Side-chain replacements in a minibinder against a bacterial PLAT domain

The target was a bacterial PLAT domain-containing protein, possibly represented here by only one of its domains, and the binder was an 87-residue minibinder.

Target sequence: MADYQVQVKTGDVHNGGTNANVFITFHGSDGTSGPYELDTPVENNFEQGNLDAFTLQVDNAGKLQSINIQMDDTGTASGWYLQWVRVTDPSNTQYCFPYNGWMGGGDGPLEVSLTPSDMGNCS

Starting binder: MKKFKFEVIFKDVNLSDYLGMNPGFKFKNGKVMGLSMKPSDDYKSLTFYVAAESKEDAKELILETVENMFNISEDKIKSMELIEEKQ

The two are predicted to dock like this:
Amino acid sequence: MADYQVQVKTGDVHNGGTNANVFITFHGSDGTSGPYELDTPVENNFEQGNLDAFTLQVDNAGKLQSINIQMDDTGTASGWYLQWVRVTDPSNTQYCFPYNGWMGGGDGPLEVSLTPSDMGNCS
Amino acid sequence: MKKFKFEVIFKDVNLSDYLGMNPGFKFKNGKVMGLSMKPSDDYKSLTFYVAAESKEDAKELILETVENMFNISEDKIKSMELIEEKQ
Repeated sequence: MADYQVQVKTGDVHNGGTNANVFITFHGSDGTSGPYELDTPVENNFEQGNLDAFTLQVDNAGKLQSINIQMDDTGTASGWYLQWVRVTDPSNTQYCFPYNGWMGGGDGPLEVSLTPSDMGNCS
Repeated sequence: MKKFKFEVIFKDVNLSDYLGMNPGFKFKNGKVMGLSMKPSDDYKSLTFYVAAESKEDAKELILETVENMFNISEDKIKSMELIEEKQ
């Protein structure tokens, strides 16, 4: 079991938030870890413009090569605007995964695979 | 575990410049289960939703986040107000 810290930025766009359940899977040099639900006790995750921070104690995937973000699209017409995901792995290596696009909502994907950006900051 | 809602108002800060910064941050306290942060429309304030055992623990987590996750100096905080506390 190892600690991952995950930060998810929902875009500040009209109706960009979601009440869907959201899941992350880590794909790395040591294999696949996940899927894991991104949930906290505070019950307002993924509202428009939010930055949500999660701590996961899960299997170590080694050096991250990609992540998978999945949602269950529970009928929102607008979907979810995912801006970026930041992951700090158990070795304190930080990865930024930009998307800047819609998921779900009938027309968007319910699952995306993201690779790390070369940029240090998520924007 | 209690749930706290705080409004943090900043001076001389636009949060759009800071929310993607400082990617190396880790919470010091292993009991952090997560938190949500909603910027105001003008990006001059941040509403924190925190689950913690006490108001004091919630405040500590918020200050740690502001200083260490966003790299915003504490002297840029104009006010920090508890808005709601519930079980």

The site on the target comprised the strand from G49 to T55, the acidic loop before it (T40 to Q48), and a sheet face bearing Q5, Q7, R86 and Q94, with C122 nearby. In the starting model, the binder's second strand paired with target L51 and A53, its third strand covered target P41, V42 and N44, and its first helix and the following loop reached R86, Q94 and C122.

All structures and binding effects described here came from calculation, not experiment. Each mutant was built from the best design so far, called the parent, and compared with it. Replacements always refer to the binder.

1. G34P+S36N+Y49S changed the binder's second and third strands. G34 had grazed target T40, A53 and F54, S36 had hydrogen-bonded to target N45 and D52, and Y49 had rested on target V42 and N44. The mutant was predicted to destabilize the complex severely. P34 met T40 and N36 kept the serine's partners, but S49 touched target E43 instead, and binder K3 lost its salt bridge to E43. Removing the aromatic cover or putting proline in a pairing strand could each have been costly.

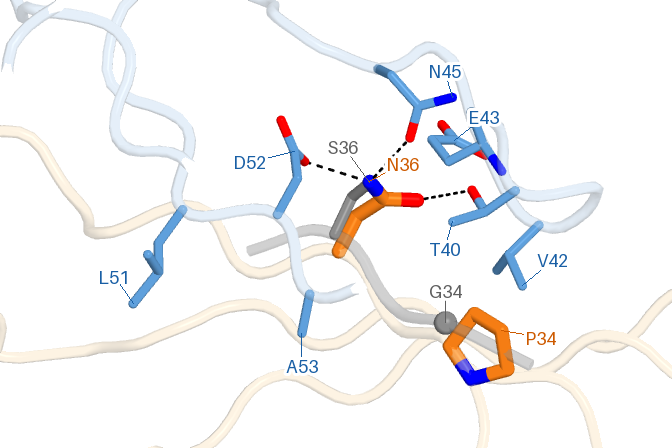
S36N and G34P near target T40, N45, D52 and A53, with old side chains in gray, new ones in orange and target residues in blue. Only one of the repeated predictions is pictured each time, with dashes for its possible hydrogen bonds; some don't hold up in repeat predictions, and the text doesn't count them.

2. G20V added a branched side chain in the first helix, where the glycine backbone had hydrogen-bonded to target R86 and C122. The predicted effect was negative. V20 leaned on target N121 and made neither bond, suggesting that a side chain kept the backbone from approaching closely enough.

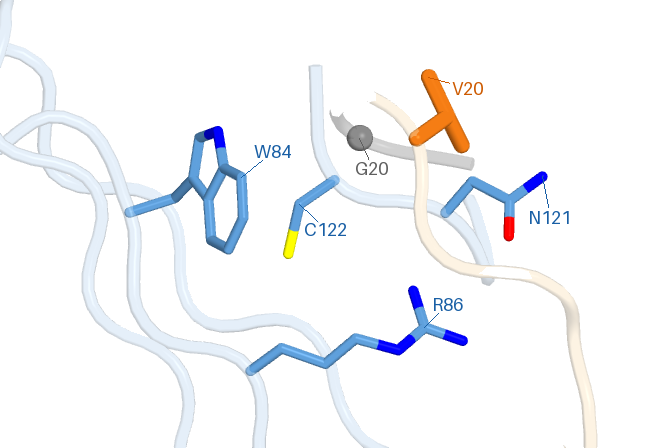
G20V beside target R86, N121 and C122.

3. V32L+K38Q altered a loop valine that had brushed target T55 and a strand lysine that had hydrogen-bonded to the backbone of target Q48. Predicted binding was essentially unchanged, and the parent stayed. L32 remained peripheral, Q38 lay against target N50, and binder G20 lost its bond to target C122. The lysine's hydrogen bond appeared dispensable, although the effects might have cancelled.

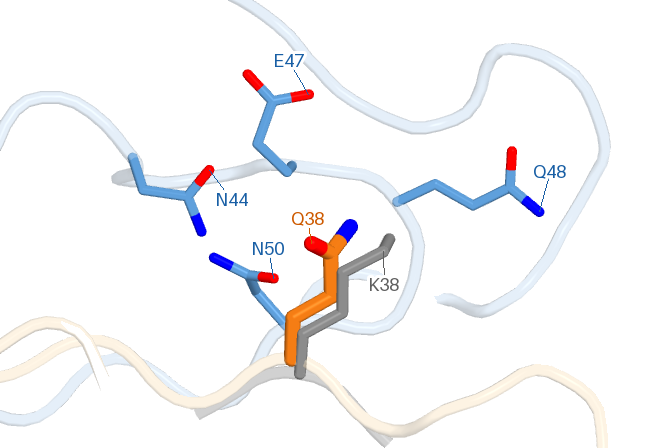
K38Q near target E47, Q48 and N50.

4. K38E reversed the charge of the same lysine, the partner of the target Q48 backbone. This mutant underperformed in silico. E38 scarcely reached target N50, and binder S36 exchanged target N45 for N50. Since neutral glutamine had been tolerated, the likely problem was a negative charge near the target's acidic loop.

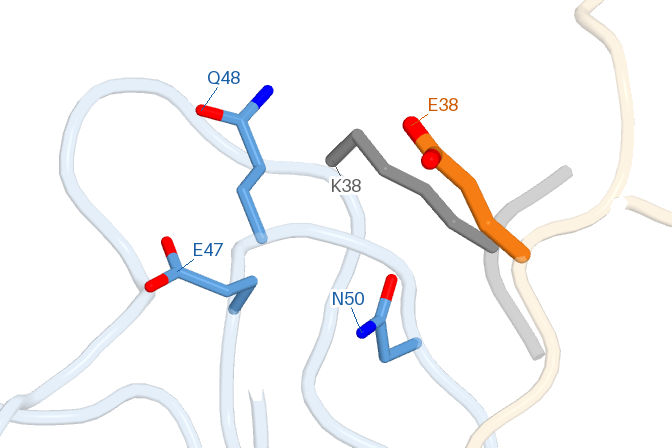
K38E with target E47, Q48 and N50.

5. P23R replaced a loop proline whose backbone had hydrogen-bonded to target Q94. It made no appreciable difference to predicted binding and was not kept. The R23 backbone bonded to target Q7 instead. Binder N22 gained a bond to target R86 as G20 lost one, and binder K26 reached the backbone of target D3 and D89. The loop seemed to have traded one set of contacts for an equivalent one.

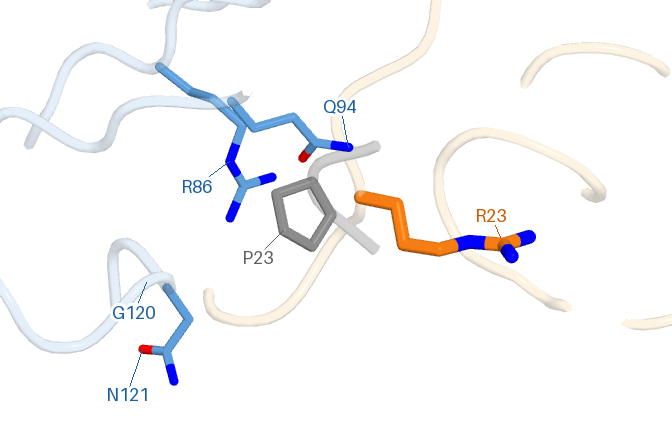
P23R near target R86, Q94 and N121.

6. L19F enlarged a first-helix leucine that had been in faint contact with target L51, W84 and R86. The replacement was predicted to weaken binding. F19 pressed against target K9 and L51, so the added contacts did not explain the result; the rigid ring may have fitted the space poorly.

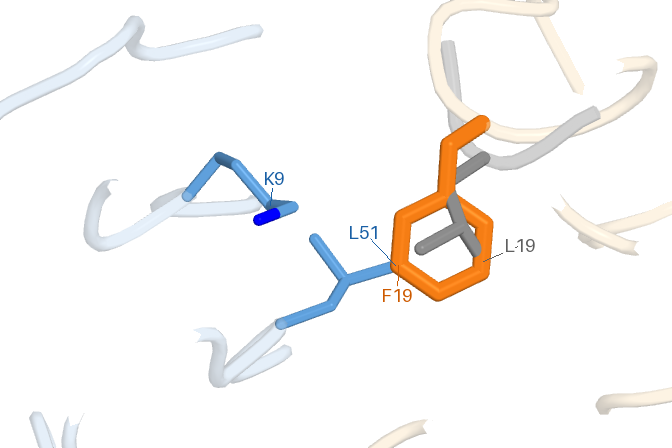
L19F next to target K9 and L51.

7. P23H returned to the proline whose backbone had bonded to target Q94. The mutant outperformed the parent in silico and took its place. H23 kept that bond, while binder K38 lost its bond to target Q48. The contacts offered no clear reason for the gain, and simply removing proline seemed insufficient, because arginine had not helped.

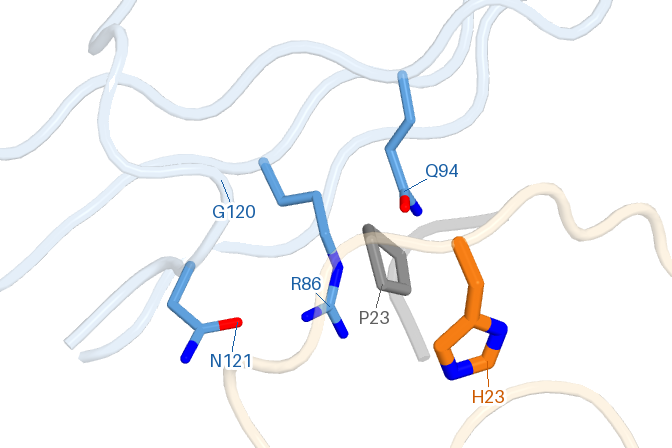
P23H near target R86, Q94 and N121.

8. M21K put a charge in the first helix, where the methionine backbone had hydrogen-bonded to target R86. It was predicted to destabilize the complex. K21 lay against target N121 without the R86 bond, and binder K38 regained target Q48. In this parent, the lysine may have seated the helix less well beside the positively charged R86.

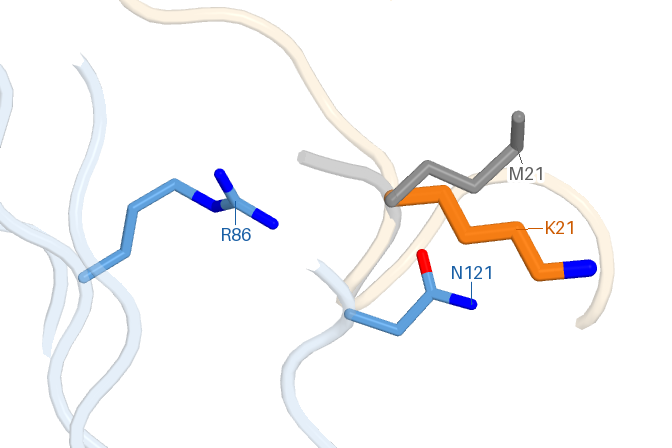
M21K with target R86 and N121.

9. F25R exchanged an aromatic loop residue whose backbone had hydrogen-bonded to target N92. Binding was predicted to weaken. R25 only skimmed N92, although the backbone of binder G24 picked up bonds to target N92 and Q94. The phenyl ring may have helped shape the loop, something the interface contacts could not confirm.

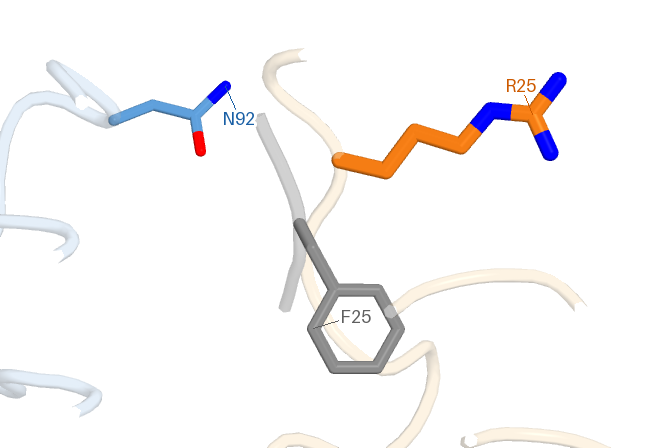
F25R beside target N92.

10. M21S+N22Q+L35F touched the first helix, its loop and the pairing strand. M21 had bonded through its backbone to target R86, N22 had lain against target Q94 and G120, and L35 had both paired with and rested on target A53. The predicted effect was strongly negative. F35 preserved the A53 contacts, but S21 had no consistent partner and Q22 shifted to target W84 and R86. Binder L19, G20 and H23 lost their backbone bonds to target R86, C122 and Q94, respectively. Displacement of this segment was the likely cause, though no single replacement could be blamed.

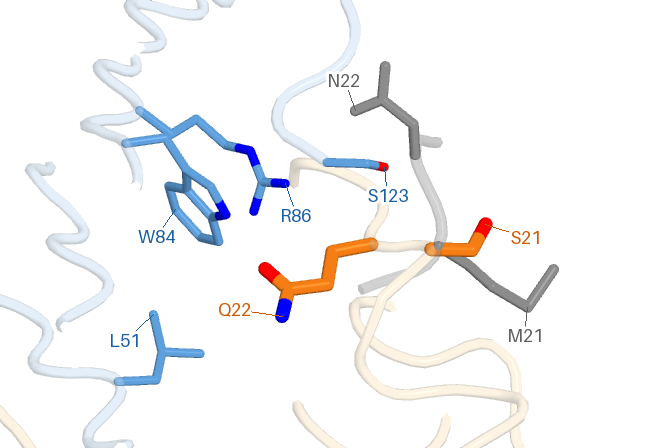
N22Q and M21S near target W84, R86 and S123, with the old binder laid onto the new pose.

11. N22G+G30K+L35M changed the asparagine against target Q94 and G120, a loop glycine at the fringe of target T55, and the leucine paired with target A53. The combination was predicted to strengthen binding and became the parent. The G22 backbone hydrogen-bonded to Q94, K30 formed a salt bridge with target D3, and M35 kept the strand pairing. Binder K26 also engaged target D3 and T88. A closer backbone approach and better charge matching were both plausible contributors, but neither was tested alone.

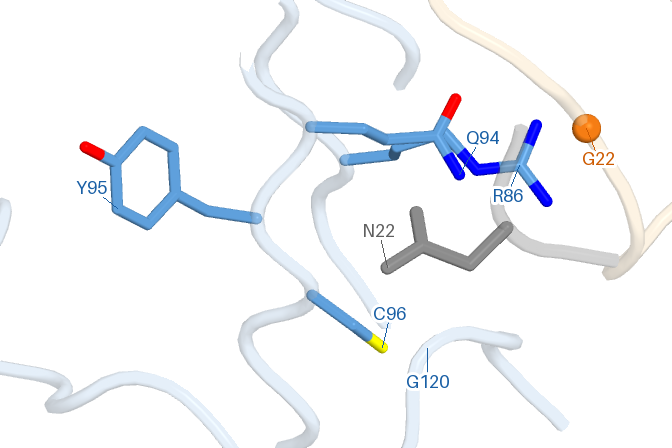
N22G near target R86, Q94 and G120.

12. L19M placed a flexible side chain where leucine had lightly touched target K9, L51, W84 and R86. The mutant performed on a par with the parent in silico and was set aside. M19 settled against L51. Methionine could presumably adapt to a space that suited phenylalanine less well, without adding anything useful.

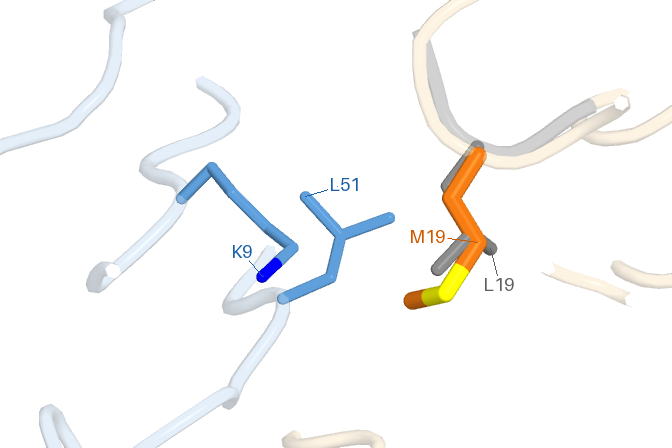
L19M next to target K9 and L51.

13. G24Q+K26E altered the loop after the first helix. G24 had grazed target T88 and Q94, while K26 had hydrogen-bonded to target N92 and the backbone of D3 and D89, and lain along D3 and T88. The pair was predicted to weaken binding greatly. Q24 and E26 made only glancing contacts, and binder M33 left target P41. Glutamate probably suited the aspartate-bearing patch poorly, although losing the glycine may also have mattered.

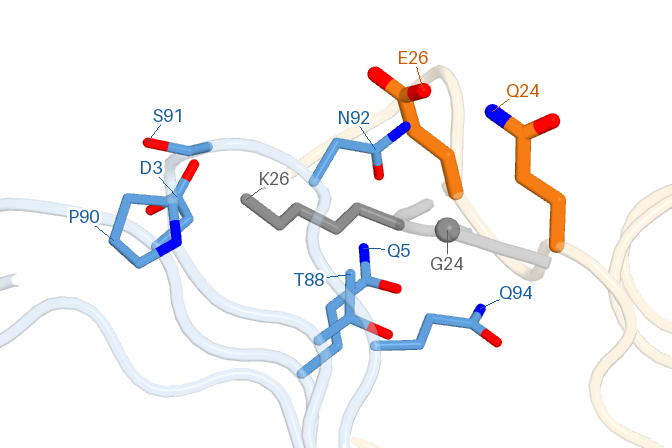
K26E and G24Q near target D3, T88, N92 and Q94.

14. K26L+F27I+M69A removed the lysine anchored around target D3, a phenylalanine loosely touching target Q5 and T55, and a second-helix methionine resting on target Q7. The mutant underperformed by a wide margin in silico. L26 kept none of the lysine's hydrogen bonds, I27 stayed marginal, and A69 had no steady partner. Binder V32 also lost its backbone bond to target T55. The loss of polar anchoring and the loss of cover over Q7 could not be separated.

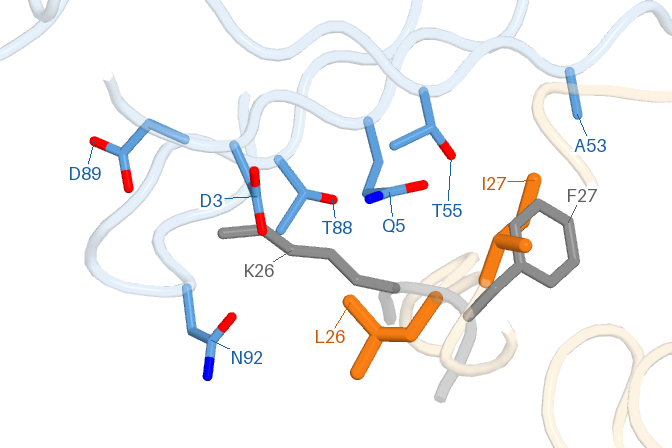
K26L and F27I near target D3, Q5, T55 and N92.

15. G24D changed only the loop glycine that had grazed target T88 and Q94. The predicted effect was negative. D24 made slight contact with target N92 and Q94, while binder K26 lost its hold on target D3 and T88. Together with the glutamine mutant, this suggested that the loop needed glycine's conformational freedom to position K26.

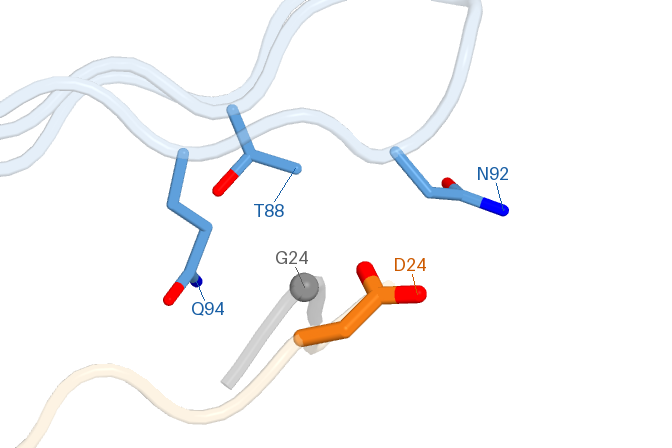
G24D with target T88, N92 and Q94.

16. G20L+K26L+M33Y replaced the glycine bonded to target R86 and C122, the lysine at target D3, and a loop methionine that had rested on target P41 and paired with target T55. A large destabilization of the complex was predicted. L20 lost the glycine's bonds, as valine had, and L26 touched target D3, Y4 and T88 without hydrogen bonding. Y33 still covered P41, but both it and binder V32 lost their bonds to T55. Any of these losses could have contributed.

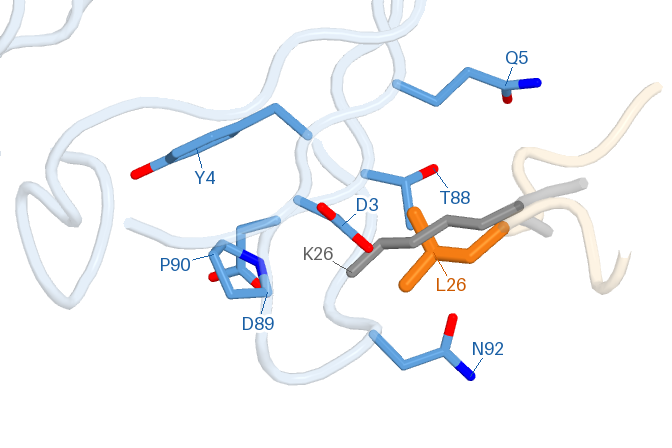
K26L near target D3, Y4 and T88.

17. M35S shortened the strand residue whose backbone had paired with target A53. This single replacement was predicted to weaken binding sharply. S35 retained the pairing, but binder V32 and M33 lost their backbone bonds to target T55. A sizeable hydrophobic side chain at 35 probably supported the binder's own structure and held the neighbouring segment in register.

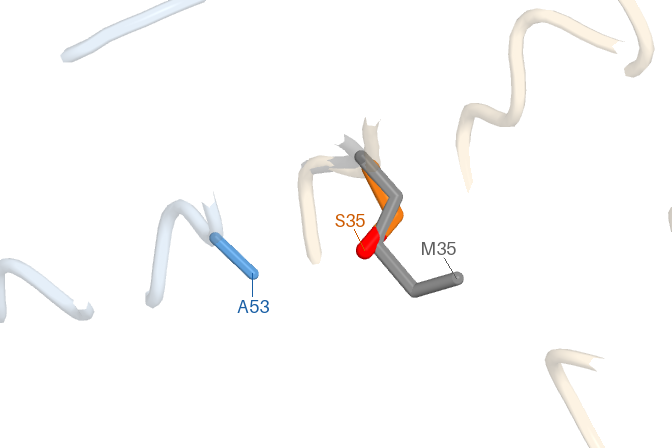
M35S opposite target A53.

18. M21K+F27P changed the methionine that had bonded to target R86 and lain against N121, along with the phenylalanine loosely touching target Q5 and T55. The mutant was predicted to stabilize the complex and was carried forward. K21 kept only the N121 contact, P27 brushed T55, and binder K26 lost some of its contacts around target D3, T88 and D89, so the contacts did not explain the gain. M21K alone had been unfavorable in an earlier parent. Proline may have preorganized the loop, or the intervening replacements may have accommodated the lysine.

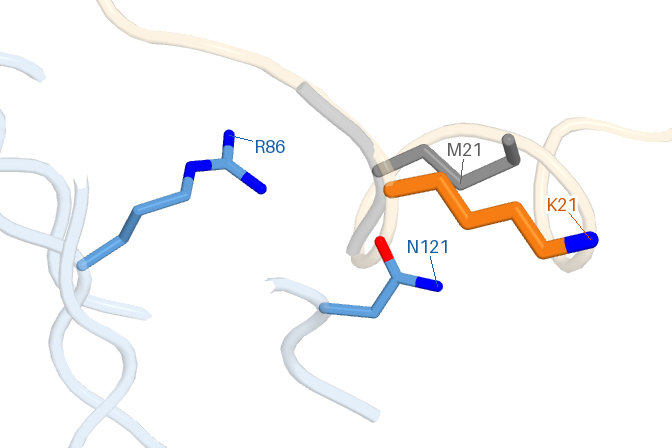
M21K beside target R86 and N121.

19. S36L made a hydrophobic residue of the strand serine that had hydrogen-bonded to target N45 and D52. The predicted effect was strongly negative. L36 wedged among target V42, N44, N45 and D52 without hydrogen bonding, and binder K3 lost its salt bridge to target E43. Leucine probably buried polar groups while leaving them without a partner.

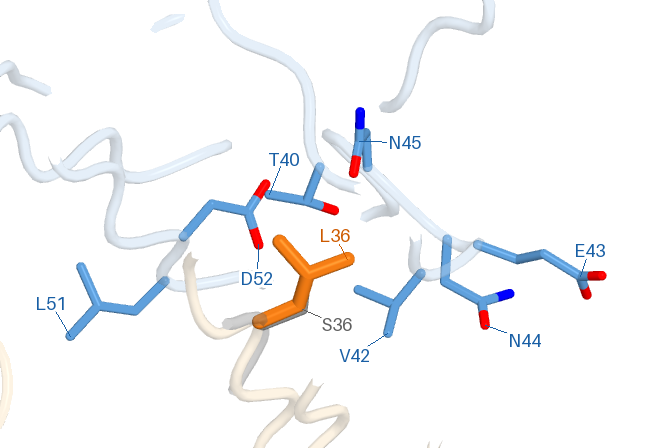
S36L among target V42, N44, N45 and D52.

The best design overall was mutant 18, carrying M21K+N22G+P23H+F27P+G30K+L35M relative to the start. It far outperformed the starting binder in silico, and its interface was predicted with confidence.

Final binder: MKKFKFEVIFKDVNLSDYLGKGHGFKPKNKKVMGMSMKPSDDYKSLTFYVAAESKEDAKELILETVENMFNISEDKIKSMELIEEKQ

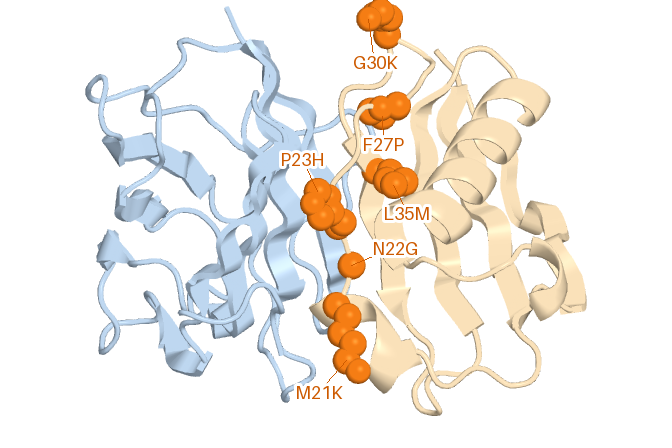
The whole final complex, with the target in pale blue, the binder in pale orange and the side chains that differ from the start as orange spheres.

The predictions favored a binder that paired its backbone at positions 33, 35 and 37 with target T55, A53 and L51. Along that strand they favored a sizeable hydrophobic residue such as methionine at 35, a small hydrogen-bonding serine at 36 for target N45 and D52, and a non-acidic residue at 38. Around it, binder M37 and F70 covered target L51, Y49 covered V42 and N44, A51 met P41, M69 met Q7, and K3 formed a salt bridge with E43, though none of these was tested alone.

At target R86, Q94 and C122, the predictions favored a close approach of the binder's backbone, with glycine at 20 and 24, leucine or methionine at 19, histidine at 23 and phenylalanine at 25. Binder K26 supplied a positive charge for target D3 in the final model. G22, K30, K21 and P27 were favored only in combinations, and the K30 salt bridge did not persist. The predictions argued against side chains at 20 or 24, an aromatic ring at 19, arginine at 25, serine at 35, leucine at 36, and acidic residues facing the target's own acidic patches.